A helical surface that sets acidic and polar side chains beside greasy ones poses a chemical problem: a binder must cover the hydrocarbon without stranding charges away from water. Here the surface belongs to 6-phosphogluconolactonase from Heyndrickxia, and the binder is a nanobody. All structures and binding outcomes below are computed, not measured.

Target sequence: MQVGEFAKLVNASKDTIRHYEEMKLLKPKWNKNRKDYQEKEVNDFQVIIELKEMGLSLKDIQLLFELKEKVGCGQVELFQGVYKKLIDQLDAVQKEEEILRRRKQALETQAKIIKGYL

Starting nanobody: QVQLVESGGGSVQAGGSLRLSCAASGYTSSIRIMGWFRQAPGKEREGVAALYTSNGITYYADSVKGRFTVSLDNAKNTVYLQMNSLKPEDTALYYCAARELLGWGNFNPKLYQYWGQGTQVTVSA

Structure prediction before any mutation:
């Protein structure tokens, strides 16, 4: 399929698709001087979206895609790389959760005290 | 835990149609991909169709493109496989599968965590 159809299928702008191609996250093949987006590119786009939703940076996603291309299929090495990035992100999210928990407690305490003066 | 129960298998003549159903129960909100696999006697299990639950994007094996359609009913947590223009080569035990693991290898059975027990499809010449 061509870029217009692909963009509609994955619900993304052509600019976003172009950006991911520049980052080598999407590598559509050429067919008669036109880019041909196939099921591989649809699947790769899905993986990018899922990793972004988990909070991974595009830089980290790029490193994982480079690893996928280097080691190929079925691959403990790829899963090891993905695991490390997921665990790093989980640790970061747990730290953010603790900050938000403390912020919530402070707001609750101050609101209760101030309410007593109204 | 996710439990998968297939139904709708049976015998049909070539050119006929069947619709398979897969009811999912348990903690289904974490499922990212649901798929159909099949295994003919003496052959390895192969992917037939898969569906991303987040946006409904579908994948098909080349041998079934244009003949089979996978769909999801979110309200019933049920995945369907509509099989049209059936051929004797489609004869197999059909499995529903689900995975929580994010994409890549949509037809790699080792990447699916949950499996049904299978439903037989037999297509006579």
């Amino acid at each position: 399929m061509q870029v217009g159809e692909f963009a509609k299928l994955v619900n993304a702008s052509k600019d976003t698709i172009r950006h991911y191609e520049e980052m080598k996250l999407l590598k559509p093949k050429w067919n008669k001087n036109r880019k041909d987006y196939q099921e591989k590119e649809v699947n790769d786009f899905q993986v990018i979206i899922e990793l972004k939703e988990m909070g991974l940076s595009l830089k980290d996603i790029q490193l994982l895609f480079e690893l996928k291309e280097k080691v190929g299929c079925g691959q403990v090495e790829l899963f090891q790389g993905v695991y490390k990035k997921l665990i790093d992100q989980l640790d970061a999210v747990q730290k953010e959760e603790e900050i938000l928990r403390r912020r919530k407690q402070a707001l609750e305490t101050q609101a209760k005290i101030i309410k007593g003066y109204l | 835990q996710v439990q998968l129960v297939e139904s709708g298998g049976g015998s049909v003549q070539a050119g006929g149609s069947l619709r398979l159903s897969c009811a999912a129960s348990g903690y289904t909100s974490s499922i990212r991909i649901m798929g159909w696999f099949r295994q003919a006697p003496g052959k390895e299990r192969e992917g037939v169709a898969a569906l991303y639950t987040s946006n409904g994007i579908t994948y098909y094996a080349d041998s079934v493109k244009g003949r089979f359609t996978v769909s999801l009913d979110n309200a019933k947590n049920t995945v369907y496989l509509q099989m049209n223009s059936l051929k004797p080569e489609d004869t197999a035990l059909y499995y529903c599968a689900a995975r929580e693991l994010l994409g890549w290898g949509n037809f790699n059975p080792k990447l699916y965590q949950y499996w049904g027990q299978g439903t037989q499809v037999t297509v006579s010449a």

Numbering runs sequentially along each chain, not by an antibody scheme. Each trial mutates the working design, the best nanobody so far.

Problem: Binder Tyr52 and Ile57, in CDR2, rest against target Gln46 and Val42, respectively. Evaluate the effect of Tyr52Ala/Ile57Asp on predicted affinity.

Solution: Predicted affinity falls sharply, and the starting design stays. No reliable pose emerges. Removing a ring and placing a charge beside valine could each be costly.

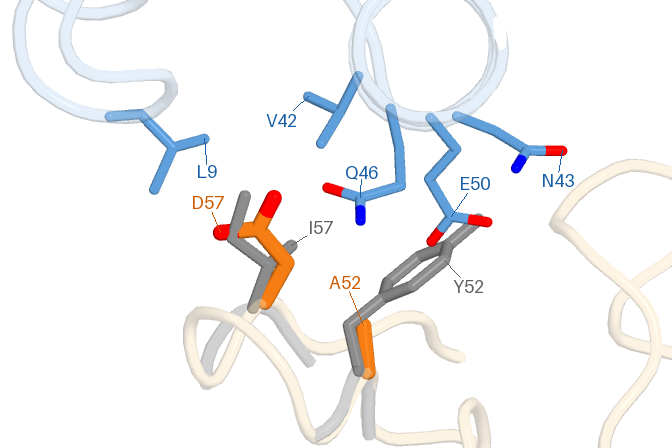
Tyr52Ala/Ile57Asp near target Val42 and Gln46, with old side chains gray, new ones orange and target residues blue. These views use one predicted model apiece and draw its polar contacts as dashes; a bond that most other predictions lack is treated as absent in the text.

Problem: Binder Trp104, in CDR3, hydrogen-bonds to target Asp44 and lies against Val47, Phe65, Lys68 and Leu78. How does Trp104Phe alter the modelled interaction?

Solution: The modelled interaction is essentially unaltered, and tryptophan stays. Phenylalanine meets target Val47, Lys68 and Val82 without bonding to Asp44, suggesting that this bond is dispensable.

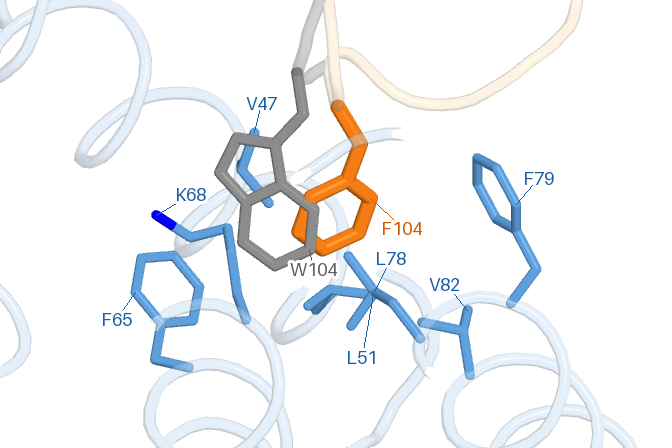
Trp104Phe among target Val47, Lys68 and Val82.

Problem: Beside Trp104 and its hydrophobic partners, binder Leu102 touches target Leu51. True or false: Leu102Asp/Trp104Leu is predicted to bind less tightly than the working design.

Solution: True, by a wide margin, so the pair is dropped. No dependable pose is found. A carboxylate among greasy residues, the lost aromatic ring, or both may be responsible.

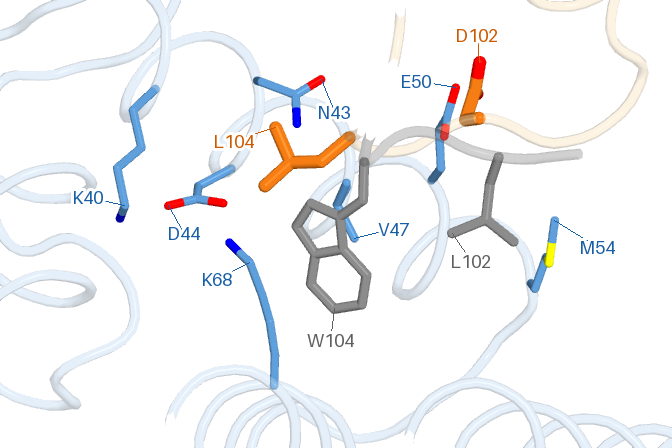
Leu102Asp/Trp104Leu laid onto the earlier design's pose, near target Val47, Glu50 and Met54.

Problem: Binder Thr53, in CDR2, has no lasting target contact, while Asn106, in CDR3, hydrogen-bonds to target Asn43. Is predicted binding lost with Thr53Val/Asn106Leu?

Solution: No, it is gained, and this becomes the working design. Val53 still has no steady partner, and Leu106 leans on target Asn43. Binder Tyr52 now bonds to Glu50 and the Gly103 backbone to Asn43, while Trp104 trades Asp44 for Val82. The loops may seat better, though neither mutation can be credited alone.

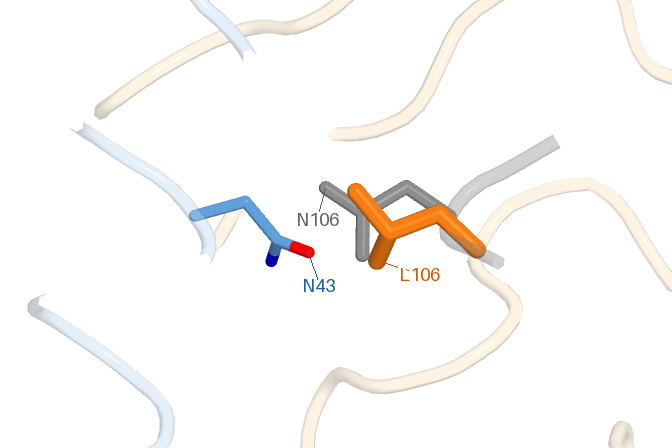
Asn106Leu beside target Asn43.

Problem: Binder Trp104 now nestles among target Val47, Leu64, Phe65, Lys68, Cys73, Leu78 and Val82. Evaluate the effect of Trp104Tyr on predicted affinity.

Solution: Predicted affinity drops steeply, so tryptophan remains. The variant finds no convincing pose. Since phenylalanine is tolerated in the starting design, the likely trouble is a hydroxyl pushed into a hydrophobic pocket.

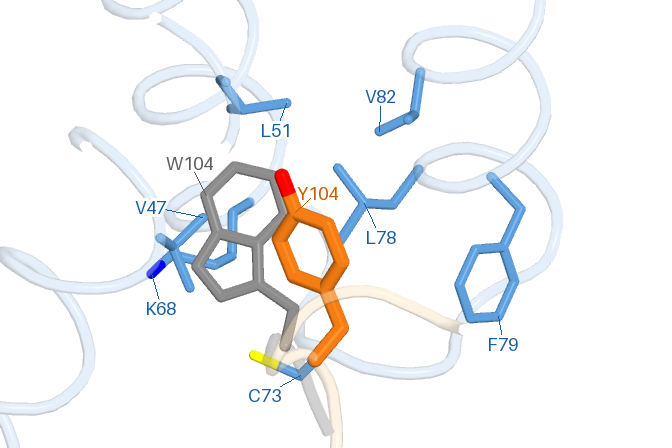
Trp104Tyr among target Val47, Leu78 and Val82.

Problem: Binder Tyr52 touches target Gln46 and hydrogen-bonds to Glu50. State how Tyr52Arg alters the modelled interaction.

Solution: The modelled interaction is enhanced, and Arg52 is carried forward. It keeps the contact with target Gln46, bonds to Asn43 and forms a salt bridge with Glu50. The binder's Tyr60 backbone also bonds to Glu39. A long, positive hydrogen-bond donor seems well matched to this acidic, amide-rich helix.

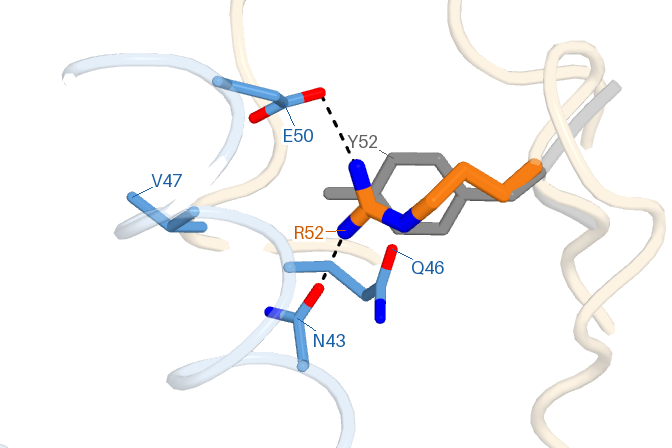
Tyr52Arg beside target Asn43, Gln46 and Glu50.

Problem: Binder Thr58, in CDR2, grazes target Glu39, and Trp104 fills its pocket between Val47 and Leu78. True or false: Thr58Ser/Trp104Ile is predicted to bind less tightly.

Solution: True, and neither mutation is kept. Ser58 still grazes target Glu39, while Ile104 reaches only Phe79 and Val82. Binder Arg32 loses Glu50, and Leu101 loses Phe79. Isoleucine probably underfills the pocket, although serine's part is not separated.

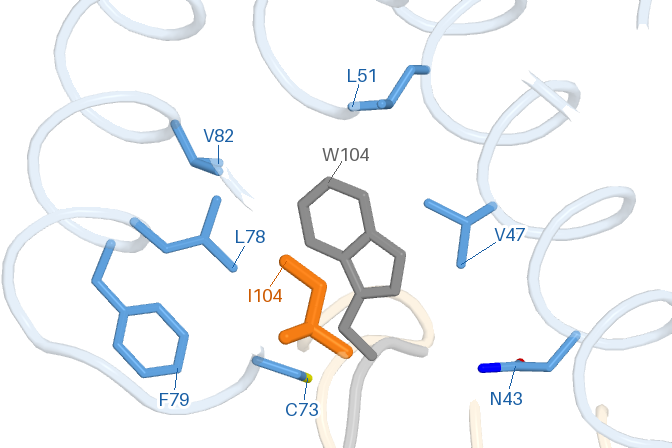
Trp104Ile near target Phe79 and Val82.

Problem: Binder Arg32, in CDR1, forms a salt bridge with target Glu50, and Ser54, in CDR2, has no steady partner. Is predicted binding lost with Arg32Asn/Ser54Lys?

Solution: No, it improves, and both mutations join the working design. Asn32 hydrogen-bonds to target Glu50, and Lys54 pairs with Glu53. With binder Arg52 already serving Glu50, positive charge may be more useful facing another glutamate.

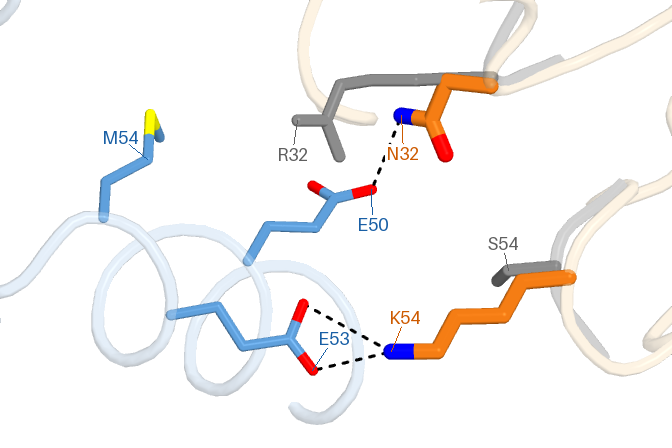
Arg32Asn/Ser54Lys near target Glu50 and Glu53.

Problem: Binder Tyr59, in CDR2, covers target Glu39, Val42 and Asn43, and Leu106 touches Asn43. Evaluate the effect of Tyr59Ser/Leu106Phe on predicted affinity.

Solution: Predicted affinity decreases, and the pair is discarded. Phe106 keeps target Asn43, but Ser59 only brushes Glu39, and the binder's Tyr60 backbone bond disappears. Losing the ring's coverage is a plausible cause.

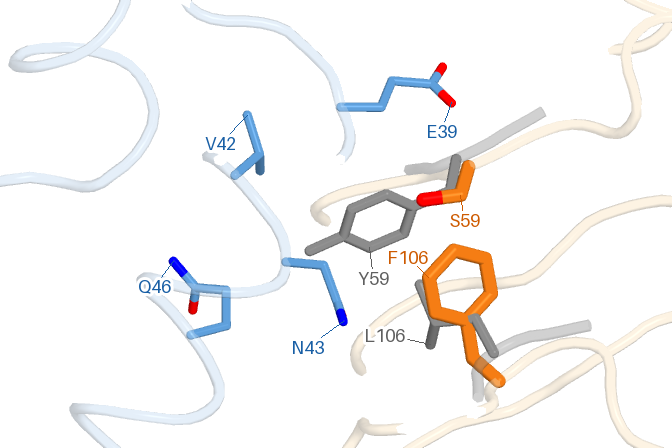
Tyr59Ser/Leu106Phe near target Glu39, Val42 and Asn43.

Problem: Binder Asn55, in CDR2, hydrogen-bonds to target Gln46, and Tyr59 spans Glu39, Val42 and Asn43. How does Asn55Asp/Tyr59Trp alter the modelled interaction?

Solution: The modelled interaction is greatly diminished, and the working design stands. Trp59 keeps tyrosine's partners and bonds to the target's Glu39 backbone, but Asp55 scarcely reaches Gln46. Binder Arg52 switches its bond from Asn43 to Gln46, and Tyr60 releases Glu39. Negative charge near an acidic helix, or the bulkier ring, may be to blame.

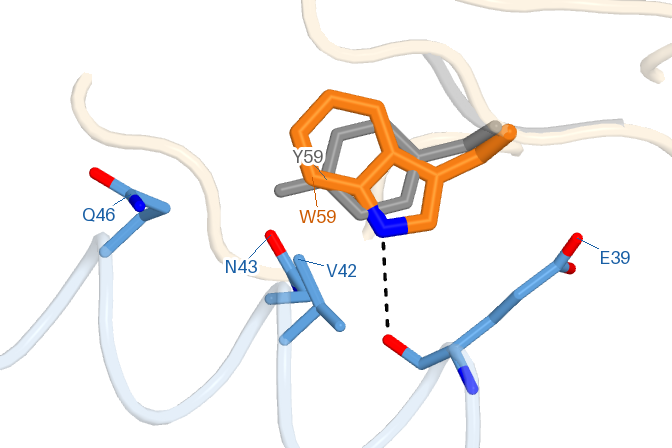
Tyr59Trp near target Glu39, Val42 and Asn43.

Problem: Binder Asn32 bonds to target Glu50, and Gly103, in CDR3, bonds through its backbone to Asn43 and Glu50. True or false: Asn32Lys/Gly103Tyr is predicted to bind less tightly.

Solution: True, so both are set aside. Lys32 finds no lasting partner. Tyr103 meets target Cys73, Leu78 and Phe79 and bonds to the Cys73 backbone, but glycine's bonds vanish and binder Trp104 loses Leu64. The new contacts apparently cannot replace the old.

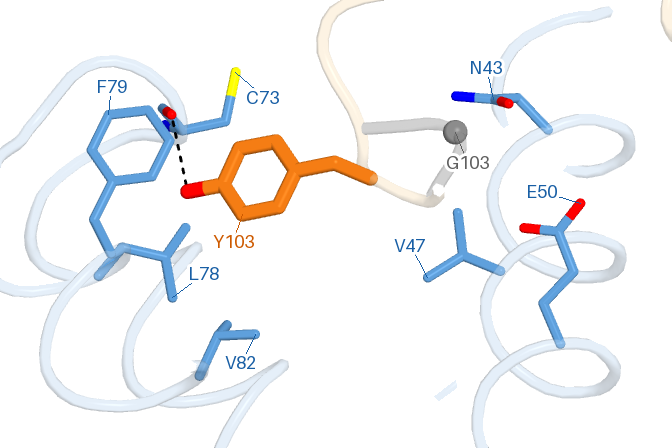
Gly103Tyr near target Cys73, Leu78 and Phe79.

Problem: In CDR3, binder Leu101 skims target Phe79, and Leu111 sits against it. Is predicted binding lost with Leu101Met/Leu111Thr?

Solution: Yes, it declines, and both leucines stay. Met101 gains target Phe79 while Thr111 loses it. Binder Trp104 regains Asp44, but Asn32 releases Glu50 and Gly103 releases Asn43, hinting that the loop shifts unfavorably.

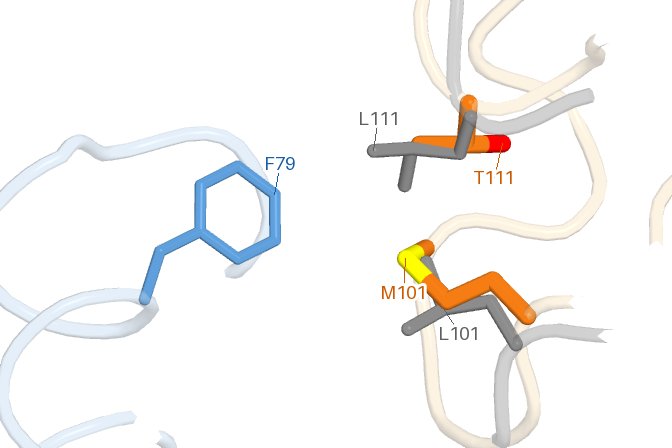
Leu101Met/Leu111Thr beside target Phe79.

Problem: Binder Arg52 engages target Asn43, Gln46 and Glu50, while Asn108, in CDR3, grazes Gly74. Evaluate the effect of Arg52Pro/Asn108Thr on predicted affinity.

Solution: Predicted affinity plunges, and the working design is unchanged. Neither new residue holds a contact. Despite gains elsewhere, binder Asn32, Lys54 and Gly103 lose their links to target Glu50, Glu53 and Asn43, respectively. Proline cannot donate hydrogen bonds and may also distort CDR2.

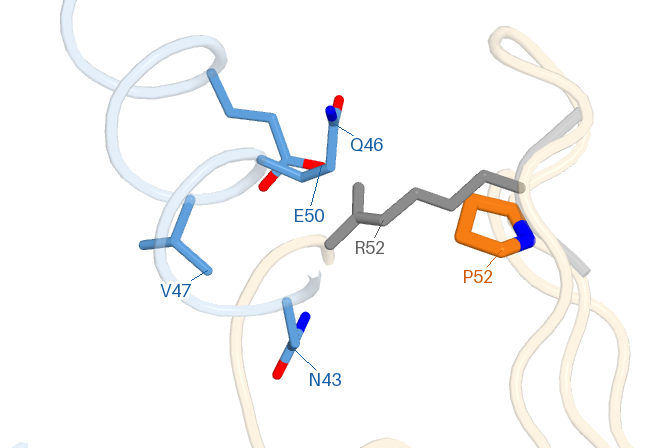
Arg52Pro near target Asn43, Gln46 and Glu50.

Problem: Binder Tyr59 lies across target Glu39, Val42 and Asn43. State how Tyr59Ile alters the modelled interaction.

Solution: The modelled interaction is diminished, so tyrosine stays. Isoleucine touches only target Glu39, suggesting that hydrophobicity cannot stand in for the ring's reach and shape.

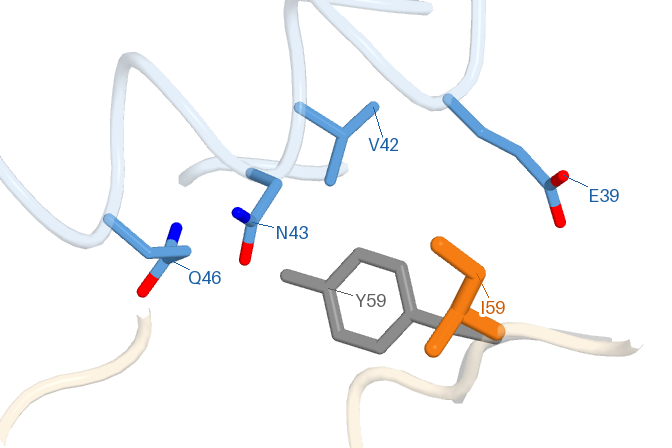
Tyr59Ile near target Glu39, Val42 and Asn43.

Problem: Binder Leu106 rests on target Asn43. True or false: Leu106Ile is predicted to bind less tightly.

Solution: False; predicted binding is roughly equal, and leucine is retained. Isoleucine makes only glancing contact with target Asn43, so close packing here seems to matter little.

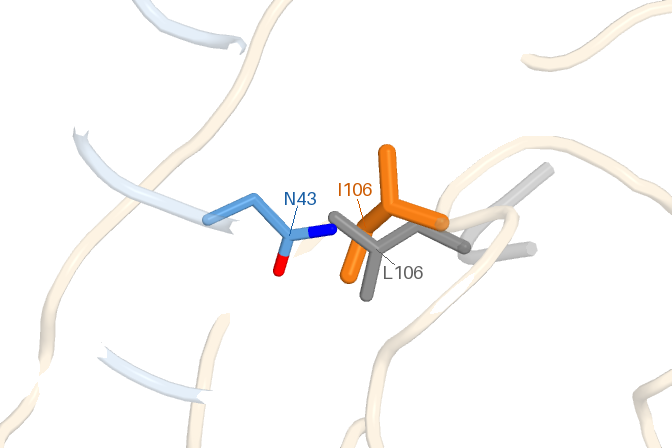
Leu106Ile beside target Asn43.

Problem: Binder Arg52 contacts target Asn43 and Gln46 and pairs with Glu50, while Asn108 brushes Gly74. Is predicted binding lost with Arg52Tyr/Asn108Phe?

Solution: Yes, it weakens, and neither mutation is adopted. Phe108 settles on target Gly74, and Tyr52 keeps Asn43 and Gln46 but not Glu50. Binder Tyr60 and Leu106 also lose their contacts. The missing salt bridge is a likely cause, in keeping with the gain from Tyr52Arg alone.

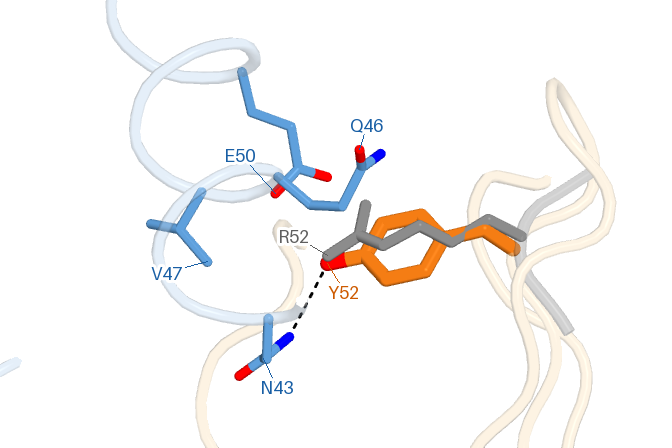
Arg52Tyr near target Asn43, Gln46 and Glu50.

The best design overall carries Arg32Asn/Tyr52Arg/Thr53Val/Ser54Lys/Asn106Leu. It is predicted to bind far better than the start, with a confidently modelled interface.

Final nanobody: QVQLVESGGGSVQAGGSLRLSCAASGYTSSINIMGWFRQAPGKEREGVAALRVKNGITYYADSVKGRFTVSLDNAKNTVYLQMNSLKPEDTALYYCAARELLGWGLFNPKLYQYWGQGTQVTVSA

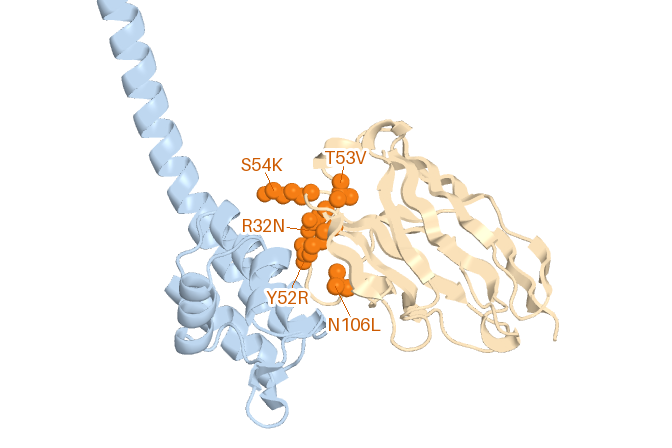
The final complex, with the target pale blue, the binder pale orange and side chains that differ from the start as orange spheres.

The predictions favor a large aromatic side chain without a hydroxyl at binder position 104, in the target pocket lined by Val47, Phe65, Leu78 and Val82. Along the target's acidic helix, they favor binder Arg52 facing Glu50 and Tyr59 covering Glu39, Val42 and Asn43. Binder Asn32 and Lys54 help as a pair, as do Val53 and Leu106, and isoleucine serves about equally at 106.

On the less direct evidence of paired mutations, the predictions also favor keeping glycine at binder position 103, a neutral amide at 55 and hydrophobic side chains at 57, 102 and 111. They argue against adding aspartate at this interface, placing proline at 52, or shrinking the rings at 59 and 104 to nonaromatic side chains.